# Nanobody designs against an SRPBCC domain-containing protein from Flavobacteriaceae

Target sequence: MKSNVIFDFKTDKKTNSILVKRSFNANLALVWDAWTKAEILDRWWAPEGYRSTTKSLNFVEGGMRHYRMQGPNNFEMWGITTYDKISYHKNYSGKEYSADEFAKVSTELPPSVYLIRFYKQKELTLIEHMTTYNSLNDLEQSLQYGFEEGMLGAFDRLDSFLDK

Starting nanobody, numbered sequentially along the chain: QVQLVETGGGLVQAGGSLRLSCATSGFLDDNLDVGWYRQAPGKERELVASINRGGRTVYADSVKGRFTISRDNAKNTISLEMNSLKPDDTAVYYCNIKLSGFVPLPNWGQGTQVTVSS

Computed backbone of the complex, before any changes:
Amino acid sequence: MKSNVIFDFKTDKKTNSILVKRSFNANLALVWDAWTKAEILDRWWAPEGYRSTTKSLNFVEGGMRHYRMQGPNNFEMWGITTYDKISYHKNYSGKEYSADEFAKVSTELPPSVYLIRFYKQKELTLIEHMTTYNSLNDLEQSLQYGFEEGMLGAFDRLDSFLDK
Amino acid sequence: QVQLVETGGGLVQAGGSLRLSCATSGFLDDNLDVGWYRQAPGKERELVASINRGGRTVYADSVKGRFTISRDNAKNTISLEMNSLKPDDTAVYYCNIKLSGFVPLPNWGQGTQVTVSS
């Protein structure tokens, strides 16, 4: 049974950023694993109707996750998440790139920068996820392409996984 | 990986019309967000028009009433009908397909040049 979970969504046009807050009814170590282990990420981290599949993941500073995003009709795209700073069970940050199947990042598309923080709040784990874009235009594009709806759907799948 | 090829650009006089077309190598469906963007020299790429999941269209203020985005899923084609063109519309035009703004995986084509002379 899912608990009621606060979903707080804020944009800041001065810093080109989106801050999302969500609580999960699970201990911090499990929530951390869900964000940092390929086998769990592949179960929840995608828009509705799509699935990410990790090709490789090395969760260390300087490492990366190389993944394929697959959807209906043999549709696929590739991405890279870098892990630039890691504070175990507290936070990590890096960049999100568009890429190809050979891990070549796009040279024409700047990455977004992310920071995710994990907090223990009694029996819950609070996530603060911040994305910063290179420009206001990139932020506005992300909002127009359903950032909130996509993230809500992915977090709901994670919540369902954790409720087991 | 999905391939995108833009066509239909060219030189046109102000007040004229063009129709841009974007052929995709993957199957389109209504669950994909699709869009047209443009980039003038020295400027950032900006949204021109999009069709979001659920069929909602969004247009930049500068093109509302003049441009129409459409998709034909059976033909794997995204189109941009451009009317009443102005010199300020001069740019390279790109189509893209995006799963969600949450997942930063835009897929771009090579672009097609549109030049509007006065």
């Amino acid at each position: 049974m899912k608990s009621n979970v606060i979903f707080d969504f804020k944009t800041d046009k001065k810093t080109n950023s989106i801050l999302v807050k969500r609580s999960f009814n699970a201990n911090l170590a499990l929530v951390w694993d869900a964000w940092t282990k390929a086998e769990i990420l592949d179960r929840w981290w995608a828009p509705e109707g799509y699935r990410s599949t990790t090709k490789s993941l090395n969760f260390v500073e300087g490492g990366m996750r190389h993944y394929r995003m697959q959807g209906p009709n043999n549709f696929e795209m590739w991405g890279i998440t870098t892990y630039d700073k890691i504070s175990y069970h507290k936070n990590y940050s890096g960049k999100e790139y568009s890429a190809d199947e050979f891990a070549k990042v796009s040279t024409e598309l700047p990455p977004s920068v992310y920071l995710i923080r994990f907090y223990k709040q009694k029996e819950l784990t609070l996530i603060e996820h911040m994305t910063t874009y290179n420009s206001l235009n990139d932020l506005e594009q992300s909002l127009q392409y359903g950032f909130e709806e996509g993230m809500l759907g992915a977090f709901d799948r994670l919540d369902s996984f954790l409720d087991k | 990986q999905v391939q995108l090829v833009e066509t239909g650009g060219g030189l046109v006089q102000a007040g004229g019309s063009l129709r841009l077309s974007c052929a995709t190598s993957g199957f389109l469906d209504d669950n994909l967000d699709v869009g047209w963007y443009r980039q003038a020299p020295g400027k950032e790429r900006e949204l021109v028009a999009s069709i979001n999941r659920g069929g909602r269209t969004v247009y930049a203020d500068s093109v509302k009433g003049r441009f129409t985005i459409s998709r034909d899923n059976a033909k794997n084609t995204i189109s941009l009908e451009m009317n009443s063109l102005k010199p300020d519309d001069t740019a390279v035009y790109y189509c893209n397909i995006k799963l969600s703004g949450f997942v930063p995986l835009p897929n771009w084509g090579q672009g097609t040049q549109v030049t509007v002379s006065s």

All structures and binding changes here are computed predictions, not laboratory measurements.

## Design 1

Problem: What is the expected effect on binding of p.Leu32Asn, in the nanobody's CDR1?

Solution: It is expected to diminish binding. Leu32 rests against the target's Phe75, whereas the variant has no reliably predicted pose. Asparagine is polar and offers little hydrocarbon surface, so it probably covers the aromatic ring poorly. The starting sequence remains the parent, the best design so far.

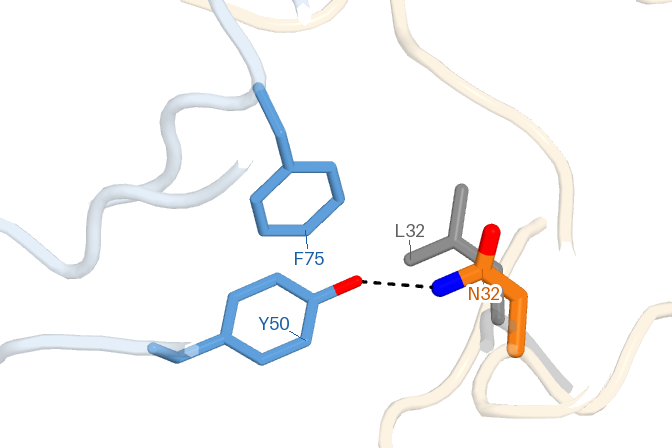
The p.Leu32Asn swap beside target Tyr50 and Phe75, with the old side chain gray, the new one orange and target residues blue. In every panel, a dashed line is a polar contact in that particular model; the text counts only contacts that most of the models share.

## Design 2

Problem: Determine whether predicted binding rises after p.Leu99Gly, in CDR3.

Solution: No, it falls sharply, and the parent stays. Leu99 nestles among the target's Pro47, Tyr50, Met69 and Phe75. Glycine has no side chain to fill this hydrophobic patch and may also loosen the loop, either of which could explain why the variant cannot be placed with confidence.

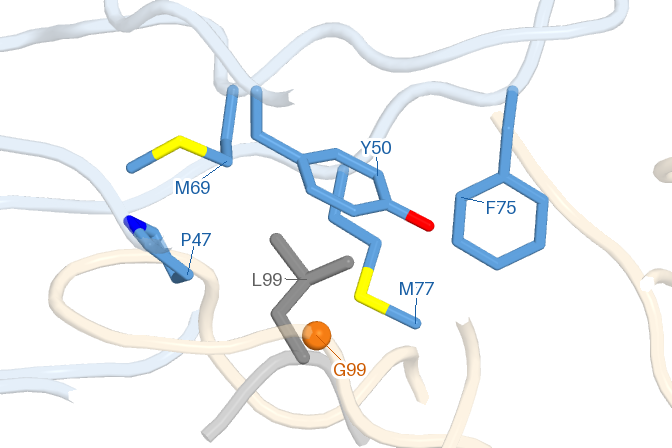
The p.Leu99Gly swap, overlaid on the parent's pose, with target Pro47, Tyr50, Met69 and Phe75.

## Design 3

Problem: Predict the outcome of p.Arg53Ser, in CDR2, on complex formation with the target.

Solution: Complex formation is predicted to be disfavoured, so the swap is dropped. Arg53 only grazes the target's Glu48, and the variant's pose is uncertain. So slight a contact hardly explains the loss, although arginine's positive charge may attract the glutamate from a distance.

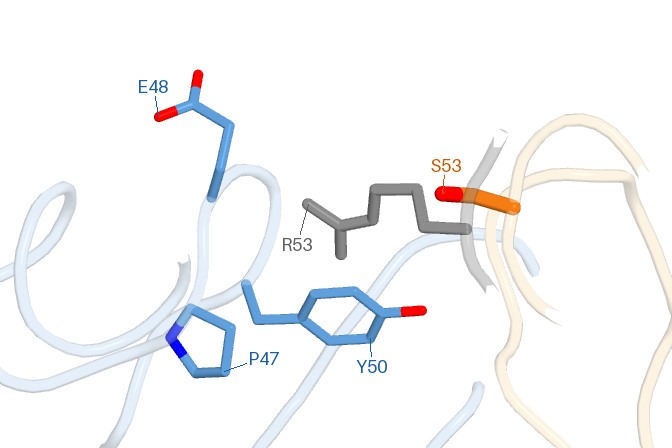
The p.Arg53Ser swap, overlaid on the parent's pose, with target Pro47, Glu48 and Tyr50.

## Design 4

Problem: Is the CDR3 variant p.Lys98Pro/p.Ser100Arg worth synthesizing if the goal is tighter binding?

Solution: No, it is predicted to bind worse than the parent, which stands. Lys98 lies against the target's Tyr145, while Ser100 touches target Pro47 and hydrogen-bonds to the backbone of Gly146. No dependable pose emerges for the variant. Proline may distort the loop, or arginine may crowd the space that serine fits, but the two effects cannot be separated.

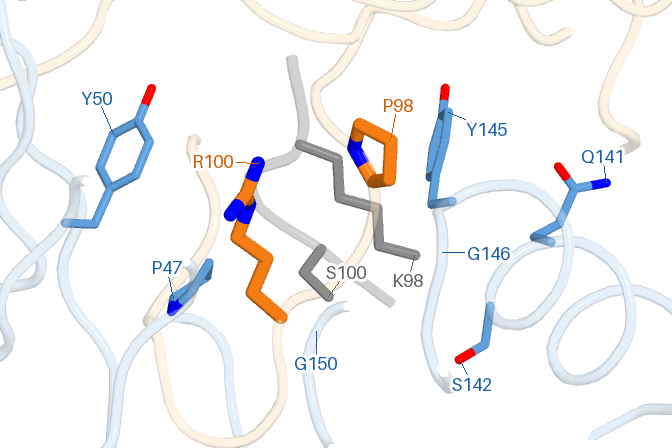
The p.Lys98Pro/p.Ser100Arg swaps, overlaid on the parent's pose, with target Pro47, Tyr145 and Gly146.

## Design 5

Problem: What happens to binding of the target when the binder carries p.Leu99Phe?

Solution: Predicted binding deteriorates greatly, and leucine stays. Phenylalanine is hydrophobic too, yet it yields no trustworthy pose. Taken with the glycine result, this suggests that the patch formed by target Pro47, Tyr50, Met69 and Phe75 selects for size and shape, fitting a branched chain better than a broad, rigid ring.

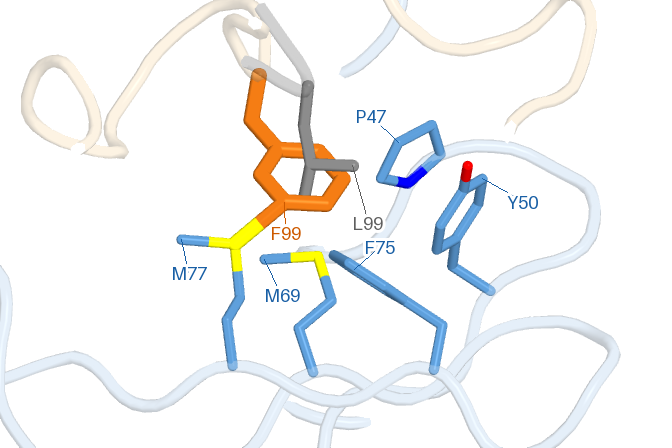
The p.Leu99Phe swap with target Pro47, Tyr50, Met69 and Phe75.

## Design 6

Problem: In short, how is p.Pro104Leu, in CDR3, expected to affect binding?

Solution: It is expected to weaken binding, leaving the parent in place. Pro104 sits against the target's Glu96, and with leucine the pose becomes uncertain. Proline's ring restricts the backbone, so it may hold CDR3 in a shape that presents the neighbouring hydrophobic side chains to the target.

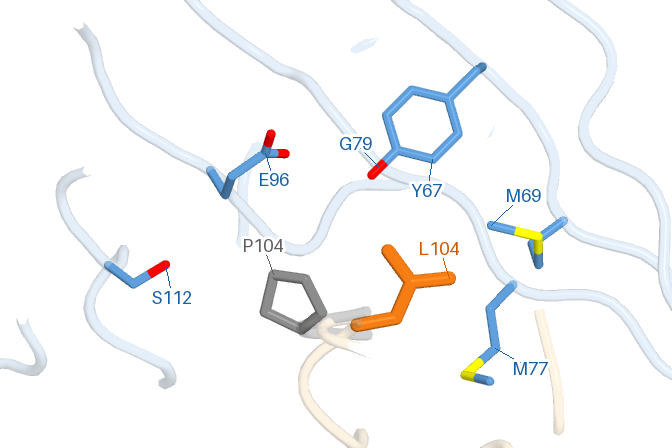
The p.Pro104Leu swap with target Tyr67, Met77 and Glu96.

## Design 7

Problem: Determine whether predicted binding rises after p.Val58Leu/p.Pro106Ala, in CDR2 and CDR3 respectively.

Solution: Yes, it rises substantially, and this design becomes the parent. Val58 packs against the target's Gln144, which Leu58 only brushes. Pro106 makes glancing contact with target Ser98 and Leu109, whereas Ala106 forms a backbone hydrogen bond to Ser98.

Elsewhere, the binder's Pro104 also gains a backbone bond to target Ser98, its Lys98 bonds to Gln141 and its Arg45 meets Glu108, although its Tyr37 loses a hydrogen bond to Tyr145. Replacing proline frees a backbone NH and may let the loop settle closer, but neither swap is tested alone, so the credit belongs to the pair.

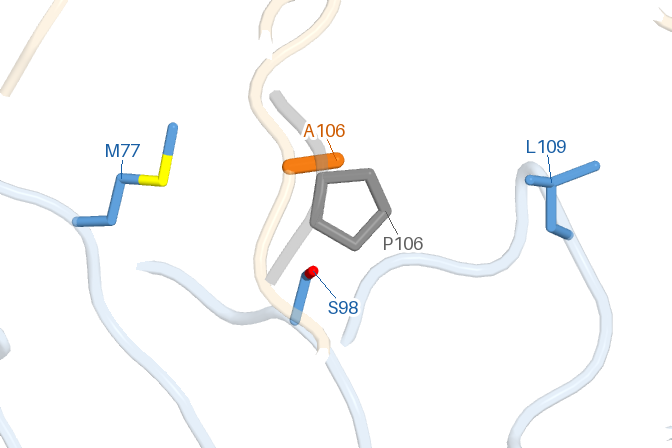
The p.Pro106Ala swap with target Met77, Ser98 and Leu109.

## Design 8

Problem: Predict the outcome of p.Leu105Phe, in CDR3, on complex formation.

Solution: Complex formation is predicted to be essentially unaffected, and the parent is kept. Leu105 lies on the target's Tyr67, Met69, Met77 and Trp78. Phenylalanine retains these contacts and reaches Arg68 and Gly79 too, but the binder's Val103 slips off target Pro47 and Met69. The site seems to accept a larger hydrophobic group, with gains offset by losses nearby.

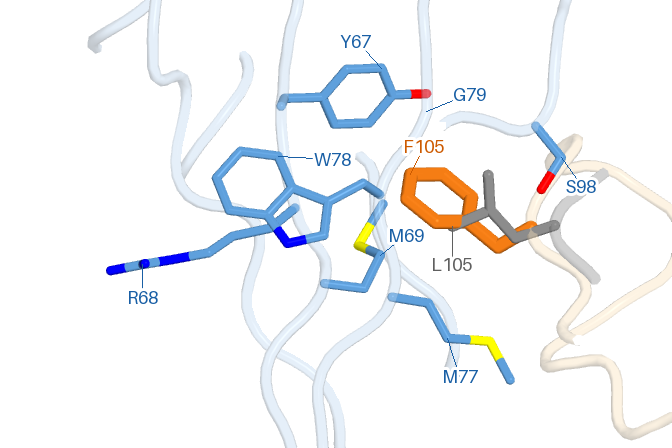
The p.Leu105Phe swap with target Tyr67, Met69, Met77 and Trp78.

## Design 9

Problem: Is p.Leu32Lys/p.Ser50Asp, spanning CDR1 and CDR2, worth synthesizing for tighter binding?

Solution: Probably not; predicted binding looks unchanged, and neither swap is kept. Lys32 preserves leucine's contact with the target's Phe75 and adds a hydrogen bond to target Tyr50. Its long hydrocarbon stem may supply the packing that asparagine cannot. The binder's Ser50 has no steady partner in the parent, while Asp50 touches and hydrogen-bonds to target Tyr145. Meanwhile, binder Lys98 loses its bond to Gln141. The new bonds may merely repay that loss and the cost of taking charged groups out of water.

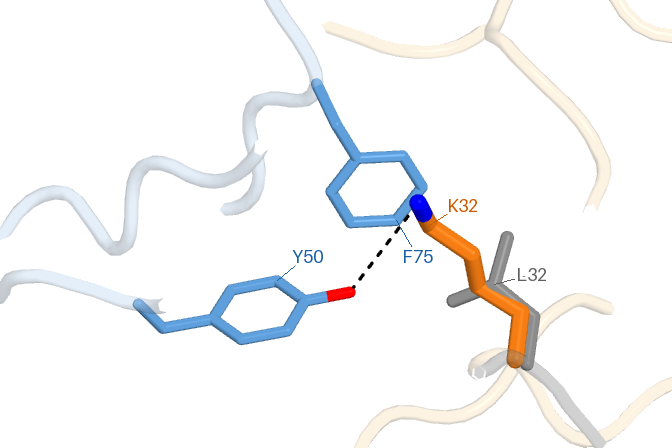
The p.Leu32Lys swap with target Tyr50 and Phe75.

## Design 10

Problem: What happens to binding when CDR3 carries p.Phe102Gln?

Solution: Predicted binding improves, making this the new parent. Phe102 occupies a pocket lined by the target's Trp45, Ala46, Phe147, Gly150, Met151 and Ala154. Glutamine gives up the alanines, keeps the rest and hydrogen-bonds to the backbone of Trp45. This largely hydrophobic pocket apparently suits a slender side chain with a polar tip.

CDR2 also engages more closely: Ser50 and the backbone of Arg56 bond to target Gln144, and Ser50 touches Tyr145. The binder's Lys98 loses its bond to Gln141.

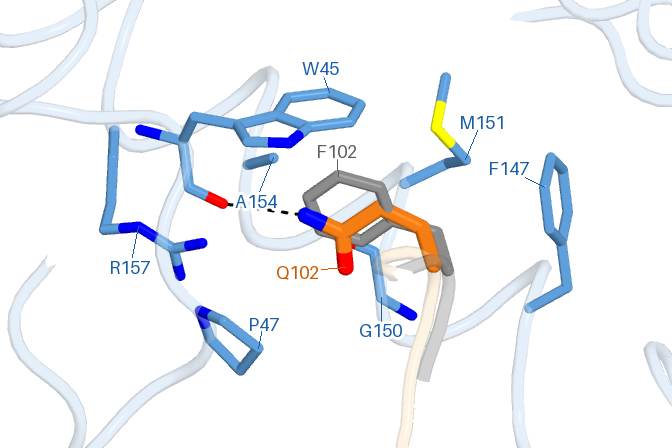
The p.Phe102Gln swap with target Trp45, Phe147, Gly150 and Met151.

## Design 11

Problem: Briefly, what effect on binding is expected from p.Leu105Ala?

Solution: It is expected to diminish binding severely, so leucine is retained. Alanine forms a backbone hydrogen bond to the target's Ser98 but gives up the packing against Tyr67, Met69, Met77 and Trp78. The binder's Gly101 and Gln102 also lose their bonds to the backbones of target Tyr145 and Trp45, and new contacts between the binder's N-terminus and target Glu76 do not compensate. Since phenylalanine is tolerated here, hydrophobic bulk probably anchors the whole loop.

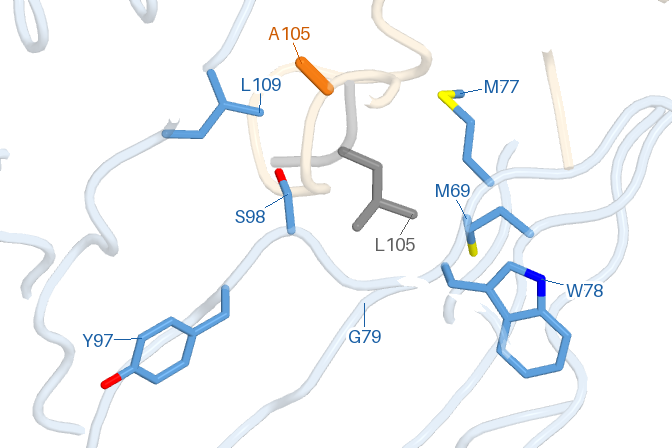
The p.Leu105Ala swap with target Met69, Met77, Trp78 and Ser98.

## Design 12

Problem: Determine whether predicted binding rises after p.Gln102Tyr.

Solution: No, it falls, and the parent stands. Like glutamine, tyrosine hydrogen-bonds to the backbone of target Trp45, but it no longer packs against that residue and reaches Ala154 instead. The binder's Gly101 loses its backbone bond with target Tyr145, and its Val103 leaves Met69, despite some new contacts elsewhere. The hydrogen bond alone is evidently insufficient, perhaps because the bulky ring displaces its neighbours in the loop.

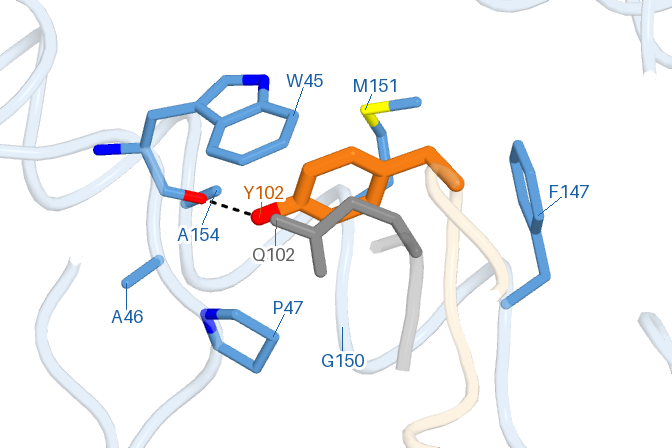
The p.Gln102Tyr swap with target Trp45, Phe147, Met151 and Ala154.

## Design 13

Problem: Predict how p.Asn52Thr, in CDR2, affects complex formation.

Solution: It is predicted to leave complex formation about the same, and the swap is not kept. Asn52 touches the target's Gln144 and hydrogen-bonds to its backbone, while threonine leans on Tyr145 instead. The binder's Ser50 and Arg56 also lose their bonds to Gln144, and its Gln1 gains a backbone bond to Glu76. This suggests that the polar network around Gln144 can be traded for other contacts.

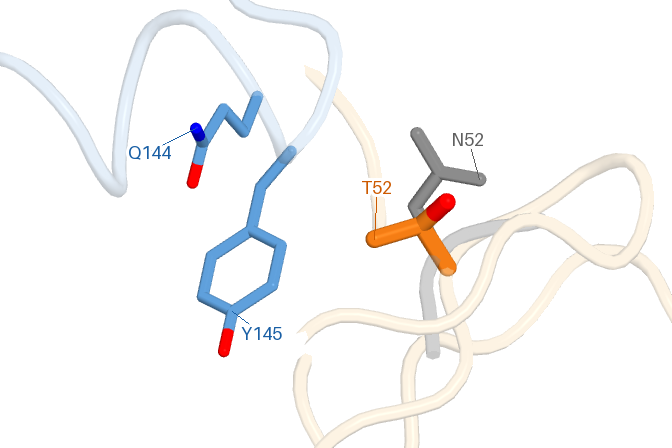
The p.Asn52Thr swap with target Gln144 and Tyr145.

## Design 14

Problem: Would p.Gln102Met be worth synthesizing in pursuit of tighter binding?

Solution: No, it is predicted to bind worse, so glutamine stays. Methionine contacts the target's Trp45, Ala46, Pro47, Gly150, Met151 and Ala154, but loses Phe147 and the hydrogen bond to Trp45. Nearby contacts shuffle, with the binder's Ser100 trading its bond to the backbone of target Tyr145 for contact with Pro47. Methionine is similarly slender, while tyrosine can make the bond, so glutamine's advantage probably lies in combining both properties.

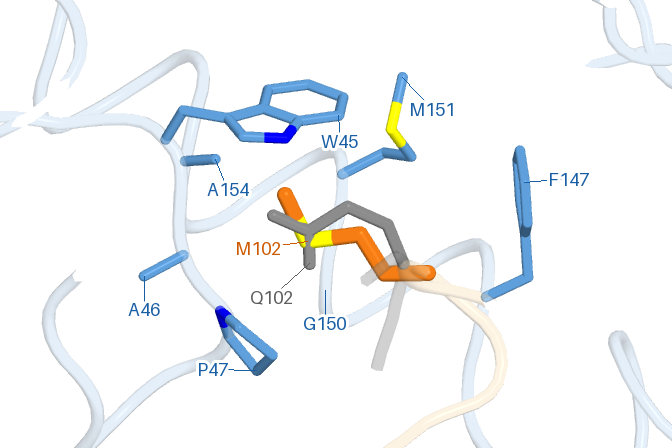
The p.Gln102Met swap with target Trp45, Pro47, Met151 and Ala154.

## Design 15

Problem: What happens to binding when the nanobody carries p.Lys98Arg, in CDR3?

Solution: Predicted binding improves, and the swap is kept. Both lysine and arginine lie against the target's Tyr145, and the only new contact is between the binder's framework Tyr37 and target Leu109. Arginine's flat, charged end may sit better against the aromatic ring, although the contacts alone do not establish why it is favoured.

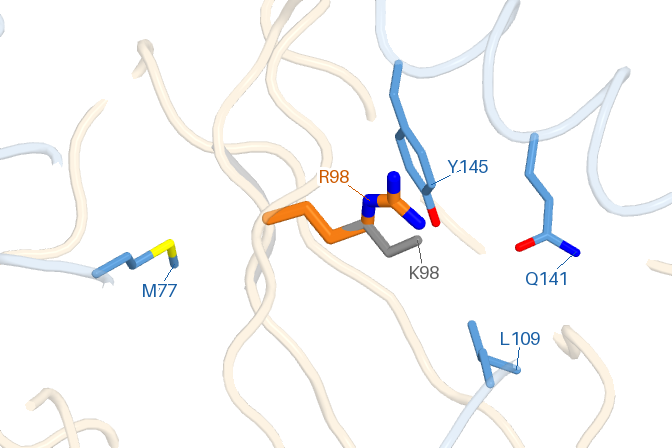
The p.Lys98Arg swap with target Leu109, Gln141 and Tyr145.

## What this target wants from a binder

The best design overall carries p.Val58Leu/p.Lys98Arg/p.Phe102Gln/p.Pro106Ala. It has a confidently modelled interface and is predicted to bind far better than the starting nanobody.

Final sequence: QVQLVETGGGLVQAGGSLRLSCATSGFLDDNLDVGWYRQAPGKERELVASINRGGRTLYADSVKGRFTISRDNAKNTISLEMNSLKPDDTAVYYCNIRLSGQVPLANWGQGTQVTVSS

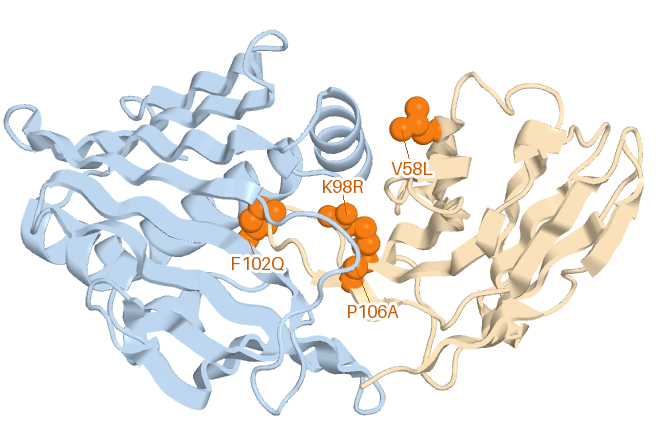
The final complex, with the target pale blue, the binder pale orange and side chains that differ from the start as orange spheres.

The predictions favour an interface carried mainly by CDR3. They call for leucine at binder position 99, against target Pro47, Tyr50 and Met69, and a large hydrophobic residue at 105, over Tyr67, Met69, Met77 and Trp78. Position 102 does best with slender, polar glutamine bonded to the backbone of target Trp45, and position 98 with arginine against Tyr145. Proline is preferred at 104, while alanine at 106 is supported only together with leucine at 58.

Outside CDR3, the predictions favour enough hydrocarbon at binder position 32 to cover target Phe75, and retaining Arg53, whereas positions 50 and 52 appear more forgiving. They argue against glycine or phenylalanine at 99, alanine at 105, aromatic residues or methionine at 102, and proline at 98 combined with arginine at 100. Above all, they favour side chains that fit their own site without disturbing the rest of the loop.